User: The target is a DUF3783 domain-containing protein from Eubacteriales. Where does my starting minibinder sit on it?

Target: MERIVLYNVKHSENIIKSASNMRIKSIVLSEDMTSKTLKDVLDSAKDYKSGDDIFYNEAKAGIVIFCNVTDKHMDKLLFELRNGSSKADYKAVQTKTNSQWTITRILAQMERESMEYRRSLSAVRT

Starting binder: MREIKVEIFFIKLTGTYVAFIVDPNEPEPEQLSGLETLEDAKSMARRAIKNLYLGEDVEPVFIVSKKSLN

Predicted complex (target, then binder):
């Protein structure tokens, strides 16, 4: 079953609509749900329905997690994020490893990766 | 044809890979995390580039870093 898990995504209704057109279900997280593991979210959270409240705080990082999404559909959703229709700081694919992590843990790891990458660019010299 | 750099790092803490898709025309790289094998990272990056640059003559250049990240 194809699903996307969204937390703190700017204009998230756009990517949710695009996913729905491809029969991909969306799970939209509230802030209190970020302490749940990705597995628990996928097992217990209800699908987003039109009119549901959507959390967004511009001071916090956002993420889209692709869960069993086919390559063709993922490519289209990545385009939506690239062109600015919806905006998330991070994009991840569900794995056996990260399914056991809380959403907060997944976010923290991606932030660490980003920060270390940026430091590697600053360290490059002759 | 233009080349799109894909930098791939192994993450010691998780035993997984992260890919950064770097386009000099873009202000920030695309970051994809949670890739279980190097081949998964390369395959995902190829698909992402194909769609992100649909109709353009681009080629990925993979740089697998010897340096791991935490």
């Amino acid at each position: 079953m194809e699903r996307i898990v969204l937390y703190n995504v700017k204009h998230s209704e756009n990517i949710i609509k695009s996913a729905s057109n491809m029969r991909i279900k969306s799970i939209v997280l509230s802030e209190d749900m970020t302490s749940k593991t990705l597995k628990d979210v996928l097992d217990s959270a209800k699908d987003y329905k039109s009119g549901d409240d959507i959390f967004y705080n511009e001071a916090k990082a956002g993420i889209v997690i692709f869960c069993n999404v086919t390559d063709k559909h993922m490519d289209k959703l990545l385009f939506e994020l690239r062109n600015g229709s919806s905006k998330a700081d991070y994009k991840a694919v569900q794995t056996k490893t990260n399914s056991q992590w809380t959403i907060t843990r997944i976010l923290a790891q991606m932030e660490r990766e980003s920060m270390e990458y940026r430091r590697s660019l600053s360290a490059v010299r002759t | 044809m233009r080349e799109i750099k894909v930098e791939i790092f192994f993450i010691k803490l998780t035993g997984t890979y992260v890919a950064f898709i770097v386009d000099p025309n873009e202000p920030e790289p695309e970051q994809l995390s949670g890739l279980e094998t190097l081949e998964d990272a390369k395959s995902m990056a190829r698909r992402a580039i194909k769609n992100l640059y649909l109709g353009e003559d681009v080629e990925p250049v993979f740089i697998v870093s010897k340096k791991s990240l935490n």

Expert: It covers the target strand containing Lys91 and Val93 and the neighboring helices, one bearing Asp75 and Arg82, another Met110, Glu113 and Tyr117. The structures here are computed, so every effect on binding is a prediction rather than a measurement. Each design makes substitutions in the parent, meaning the best binder so far, and is compared with it.

User: What does tyrosine in place of Phe9 do?

Expert: Predicted affinity stays about level, so the parent is kept. Either ring, projecting from the binder's first strand, rests against target Tyr117, and the added hydroxyl brings no evident benefit.

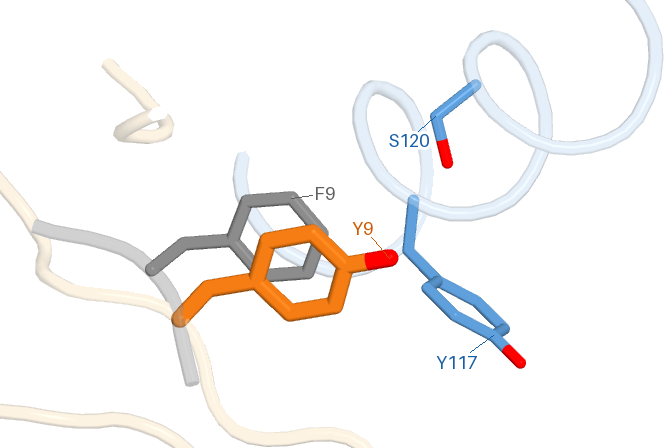
Tyrosine (orange) in place of binder Phe9 (gray), with target Tyr117 and Ser120 in blue. Only one of the repeated predictions is pictured each time, with dashes for its possible hydrogen bonds; a bond that most other predictions lack is treated as absent in the text.

User: And glutamate in place of Asp23?

Expert: Predicted affinity is essentially unchanged, and Asp23 stays. Both acids form a salt bridge from this loop to target Arg82, although binder Tyr53 loses its hydrogen bond to that arginine in the new design.

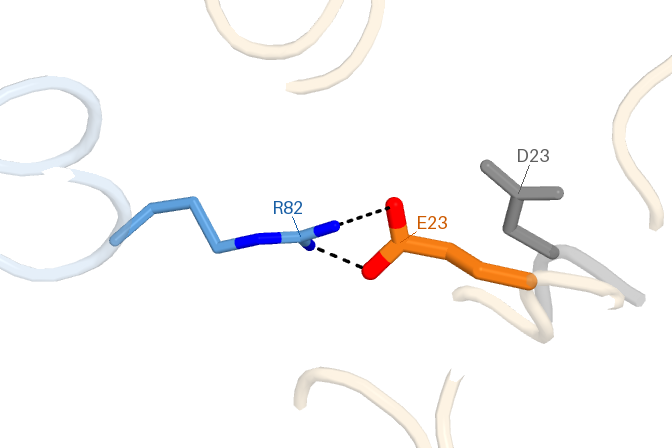
Glutamate in place of binder Asp23, beside target Arg82.

User: What about tyrosine in place of Phe20, with lysine in place of Gln31?

Expert: Predicted affinity falls. In the parent, Phe20 on the second strand lies against target Ser114 and Tyr117. Gln31 on the third touches target Tyr90, Met110 and Ser114, and hydrogen bonds to Glu113 and the Met110 backbone. The new design cannot be placed reliably, so its contacts are unknown, and either substitution could be responsible.

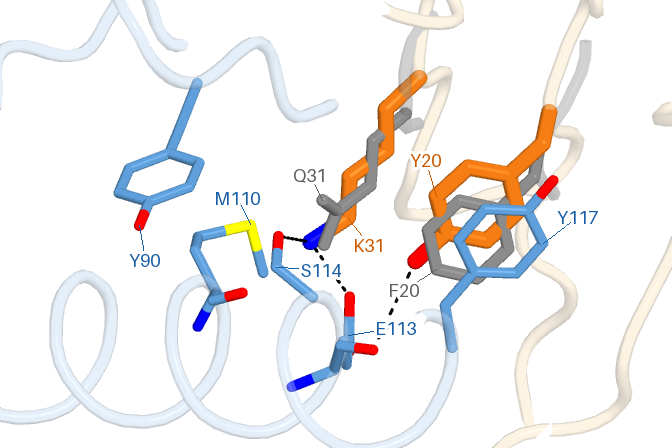
Lysine in place of binder Gln31 and tyrosine in place of Phe20, with target Tyr90, Met110, Glu113, Ser114 and Tyr117.

User: Leucine in place of Phe20, with phenylalanine in place of Gln31?

Expert: This pair also lowers predicted affinity, and the binding arrangement is uncertain. A phenylalanine side chain cannot supply glutamine's hydrogen bonds, and leucine offers target Tyr117 no aromatic face. Either loss might matter.

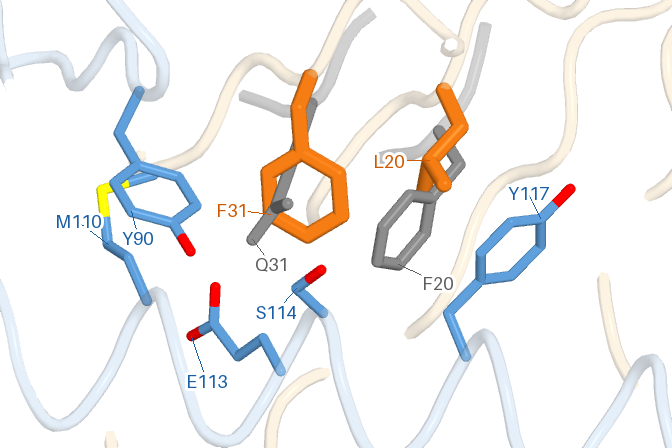
Phenylalanine in place of binder Gln31 and leucine in place of Phe20, with target Tyr90, Met110, Glu113, Ser114 and Tyr117.

User: How about arginine in place of Glu30, valine in place of Ser33 and isoleucine in place of Leu52?

Expert: Predicted affinity falls, with no dependable model of the complex. On the parent's third strand, Glu30 forms a salt bridge with target Lys91, while Ser33 pairs backbones with target Val93 and hydrogen bonds to Glu113. Leu52, in the binder's helix, contacts target Arg82. Reversing a charge and removing a hydroxyl are plausible costs, but the three effects cannot be separated.

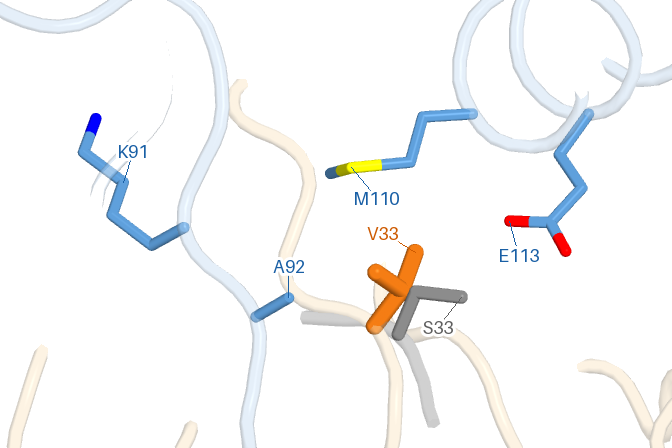
Valine in place of binder Ser33, with target Lys91, Ala92, Met110 and Glu113.

User: Methionine in place of Gln31, plus glutamate in place of Arg47?

Expert: The result is a fall in predicted affinity. Arg47 reaches from the binder's helix to target Asp71 and Asp75, forming a salt bridge with the former. Glutamate might be repelled there, and methionine lacks glutamine's amide, but without a trustworthy placement both explanations are tentative.

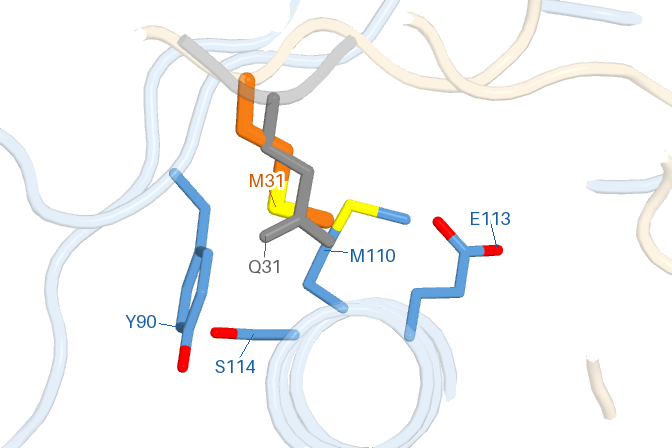
Methionine in place of binder Gln31, with target Tyr90, Met110, Glu113 and Ser114.

User: What happens with glycine in place of Leu13?

Expert: Predicted affinity holds steady, and the parent stands. This loop leucine only grazes target Arg105, Gln109 and Arg112, and glycine just brushes target Trp101, so the side chain seems to contribute little here.

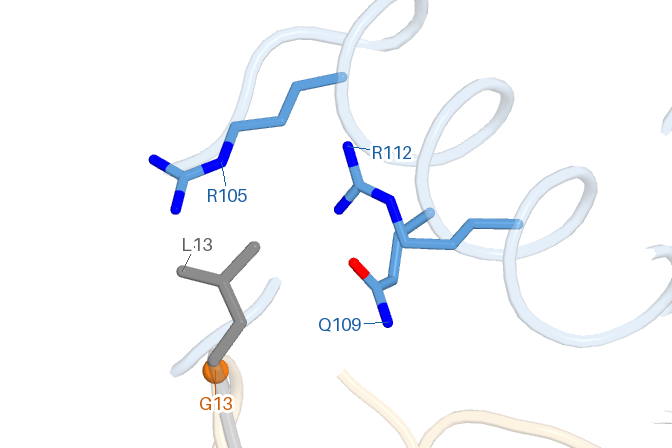
Glycine in place of binder Leu13, with target Arg105, Gln109 and Arg112.

User: And arginine in place of Thr14?

Expert: Predicted affinity falls. Thr14, in the same loop, nestles against target Trp101 and Gln109. A long, charged side chain may fit that spot poorly, though this design's position on the target is unresolved.

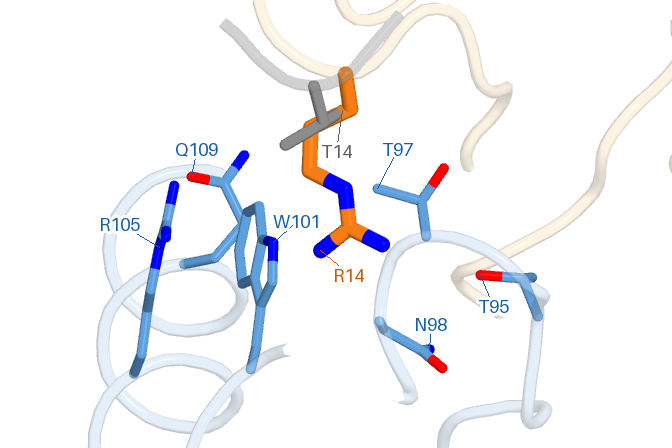
Arginine in place of binder Thr14, with target residues including Trp101, Arg105 and Gln109.

User: Valine in place of Ile11?

Expert: Predicted affinity rises, and this design becomes the parent. Both side chains lean from the first strand onto target Glu113. Valine keeps the branched shape with one carbon fewer, but the contacts do not explain the gain.

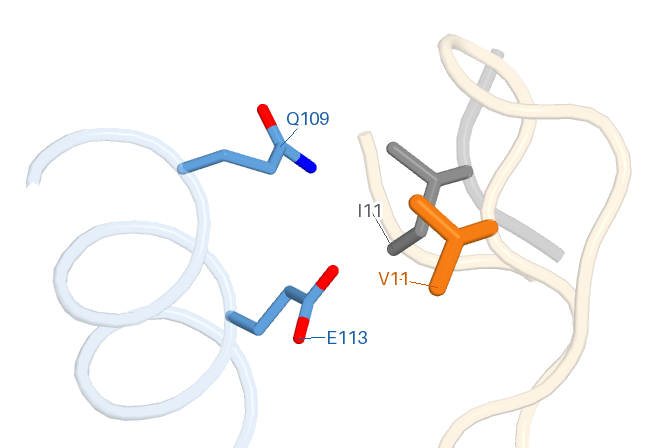
Valine in place of binder Ile11, with target Gln109 and Glu113.

User: What does methionine in place of Gln31 do alone?

Expert: It makes predicted affinity fall. Methionine fits against target Met110, Glu113 and Ser114, but the Tyr90 contact is gone, as are the hydrogen bonds to Glu113 and the Met110 backbone. This suggests that filling the space is insufficient and the target needs a polar partner shaped like glutamine's amide.

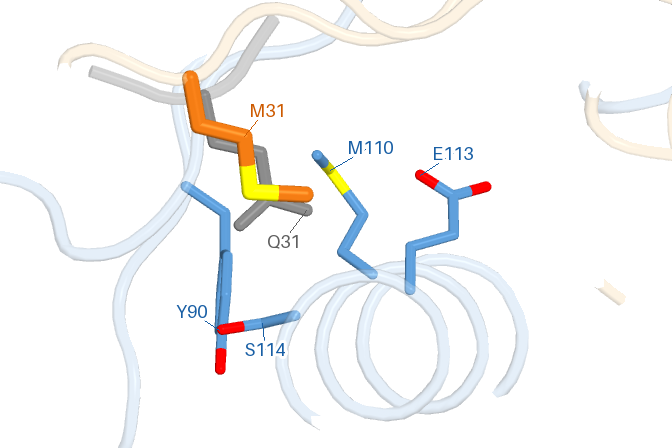
Methionine in place of binder Gln31, among target Tyr90, Met110, Glu113 and Ser114.

User: How does asparagine in place of Phe20 fare?

Expert: Predicted affinity falls sharply, and no reliable binding arrangement emerges. The parent's phenyl ring lies against target Tyr117, and a small polar amide probably cannot replace that broad nonpolar surface.

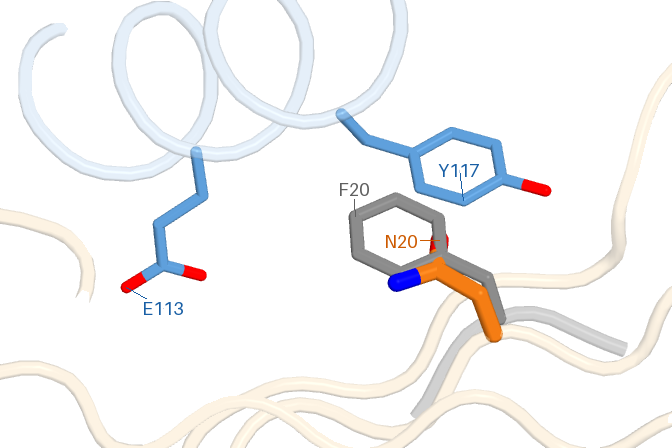
Asparagine in place of binder Phe20, with target Glu113 and Tyr117.

User: What about proline in place of Leu52?

Expert: Predicted affinity rises greatly, making this the new parent. Where leucine met target Arg82, proline meets target Phe79. Other contacts shift too: binder Phe20 now touches target Glu113 and binder Glu30 settles against target Lys91, while binder Asn51 leaves target Asp75. Proline often disrupts helices, but may be tolerated here at the helix's end. The gain could reflect a broader reseating of the binder.

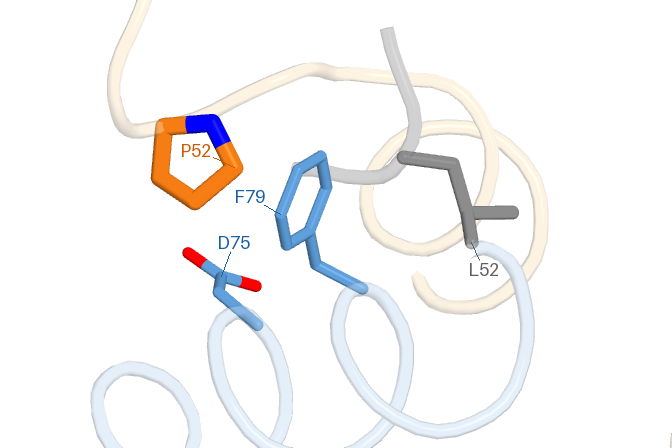
Proline in place of binder Leu52, with the old binder laid onto the new pose and target Asp75 and Phe79 shown.

User: Asparagine in place of Asp23, histidine in place of Glu36 and tyrosine in place of Arg47?

Expert: There is a large fall in predicted affinity. Binder Asn23 still touches target Arg82, but without a salt bridge. Binder Tyr47 touches target Asp75 but gives up arginine's bridges to it and Asp71, and His36 loses its loop's contact with target Thr95. The bridge from binder Glu30 to target Lys91 also disappears. Lost charge pairing is a likely cause, though no single substitution can be blamed.

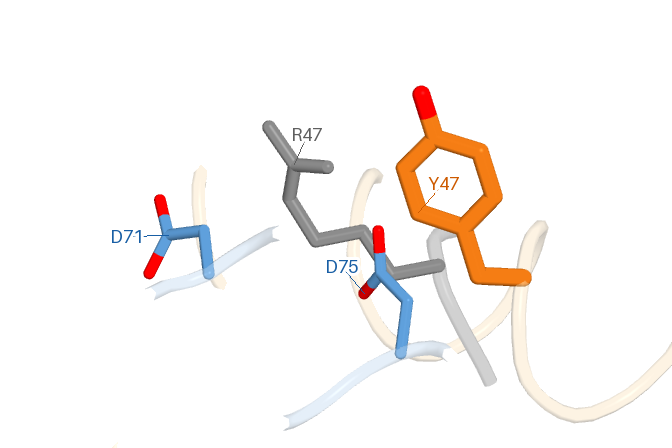
Tyrosine in place of binder Arg47, with target Asp71 and Asp75.

User: And tyrosine in place of Phe9, lysine in place of Gly15 and leucine in place of Arg47?

Expert: Predicted affinity rises, and all three are carried forward. Leu47 lies along target Asp71, Met74 and Asp75, while binder Lys50 picks up a salt bridge to Asp75, perhaps compensating for the missing arginine. Tyr9 stays against target Tyr117, and Lys15, on the second strand, makes no lasting target contact. The credit belongs to the combination.

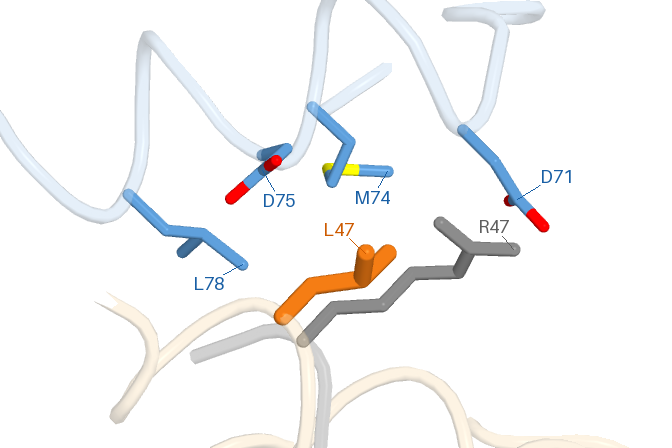
Leucine in place of binder Arg47, with target Asp71, Met74, Asp75 and Leu78.

User: What of lysine in place of Glu36, with methionine in place of Pro52?

Expert: Together they raise predicted affinity and become part of the parent. Lys36 only skims target Gln94 and Thr95. Met52 trades proline's contacts with target Asp75 and Phe79 for Arg82, so proline is evidently not essential. Binder Glu26 gains a salt bridge to target Arg82, and binder Asn51 a hydrogen bond to the target's Asp75 backbone. These may help, but neither substitution is tested alone.

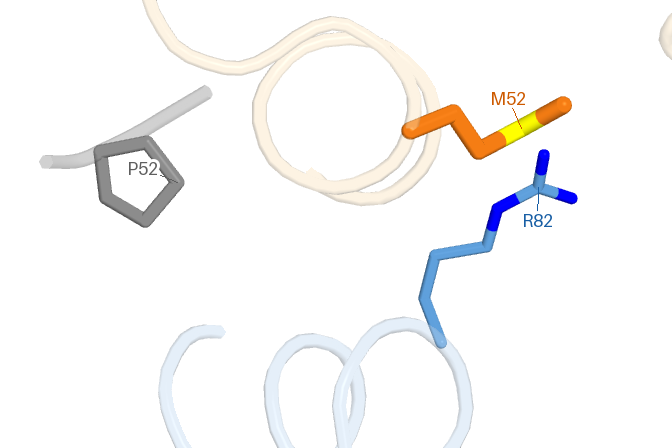
Methionine in place of binder Pro52, with the old binder laid onto the new pose and target Arg82 shown.

User: Histidine in place of Phe20, leucine in place of Gln31 and phenylalanine in place of Ser33?

Expert: Predicted affinity falls steeply, leaving the complex too uncertain to interpret. In the parent, all three residues meet target Glu113, with Gln31 and Ser33 hydrogen bonding to it. Their nonpolar replacements could leave that acid without partners, and phenylalanine might crowd the paired strands.

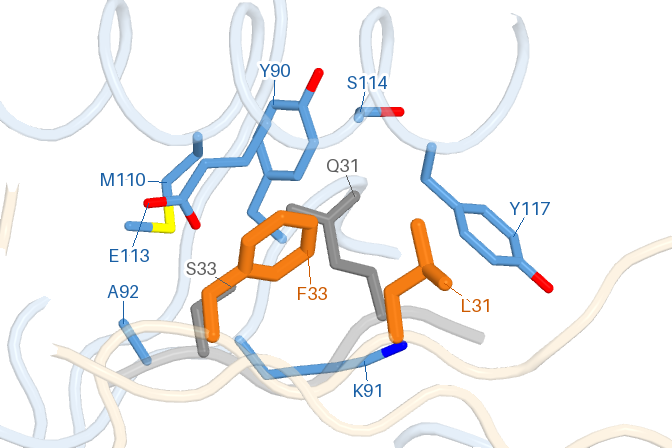
Phenylalanine in place of binder Ser33 and leucine in place of Gln31, with target residues including Tyr90, Ala92, Met110 and Glu113.

User: How about methionine in place of Leu13 and phenylalanine in place of Asn51?

Expert: Predicted affinity falls a long way. Met13 keeps leucine's contact with target Trp101 and adds Gln109. In the binder's helix, Phe51 touches target Asp75 and Phe79 but loses asparagine's Leu78 contact and its hydrogen bonds to Asp75 and Asn83. Binder Leu54 also leaves target Phe79. Position 51 is the likelier cause, since position 13 tolerates glycine in an earlier parent, but that remains an inference.

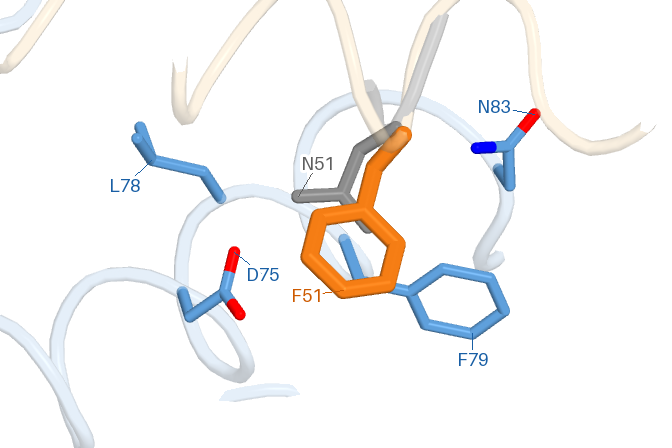
Phenylalanine in place of binder Asn51, with target Asp75, Leu78, Phe79 and Asn83.

User: Which design is best overall?

Expert: The one carrying Tyr9, Val11, Lys15, Lys36, Leu47 and Met52. Its predicted affinity is far above the starting binder's, and its interface is modeled with confidence.

Its sequence: MREIKVEIYFVKLTKTYVAFIVDPNEPEPEQLSGLKTLEDAKSMARLAIKNMYLGEDVEPVFIVSKKSLN

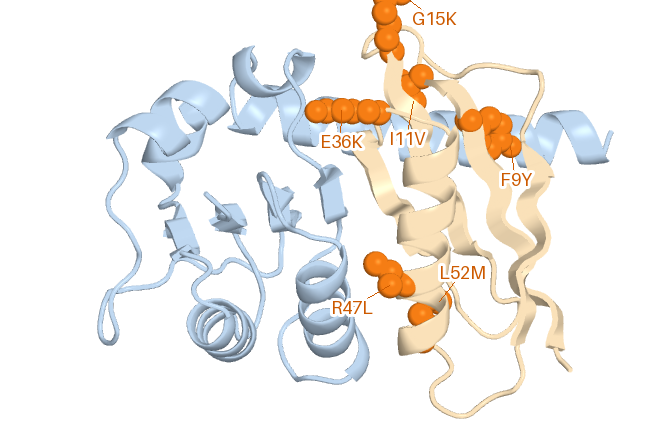
The whole final complex, with the target pale blue, the binder pale orange and side chains that differ from the start as orange spheres.

User: So what does this target want from a binder?

Expert: The predictions favor a binder strand paired with the backbone of target Lys91 and Val93, with a small hydroxyl at binder position 33 and glutamine at 31 hydrogen bonding to target Glu113. Nearby, they favor phenylalanine at 20 against target Tyr117, either phenylalanine or tyrosine at 9, and compact valine and threonine at 11 and 14.

Along the target helix from Asp71 to Asn83, they favor mixed chemistry: binder Met44 and Leu47 against target Met74, binder Lys50 and Asn51 as polar partners for target Asp75, and binder Glu26 and Met52 beside target Arg82. Proline also beats leucine at 52, though much of the evidence on this side comes from combined substitutions.

The predictions argue most directly against a small polar residue at binder position 20, losing the amide at 31, and arginine at 14. Less directly, they discourage larger nonpolar residues at 33 or 51, and removing salt bridges without giving the target's charges another partner.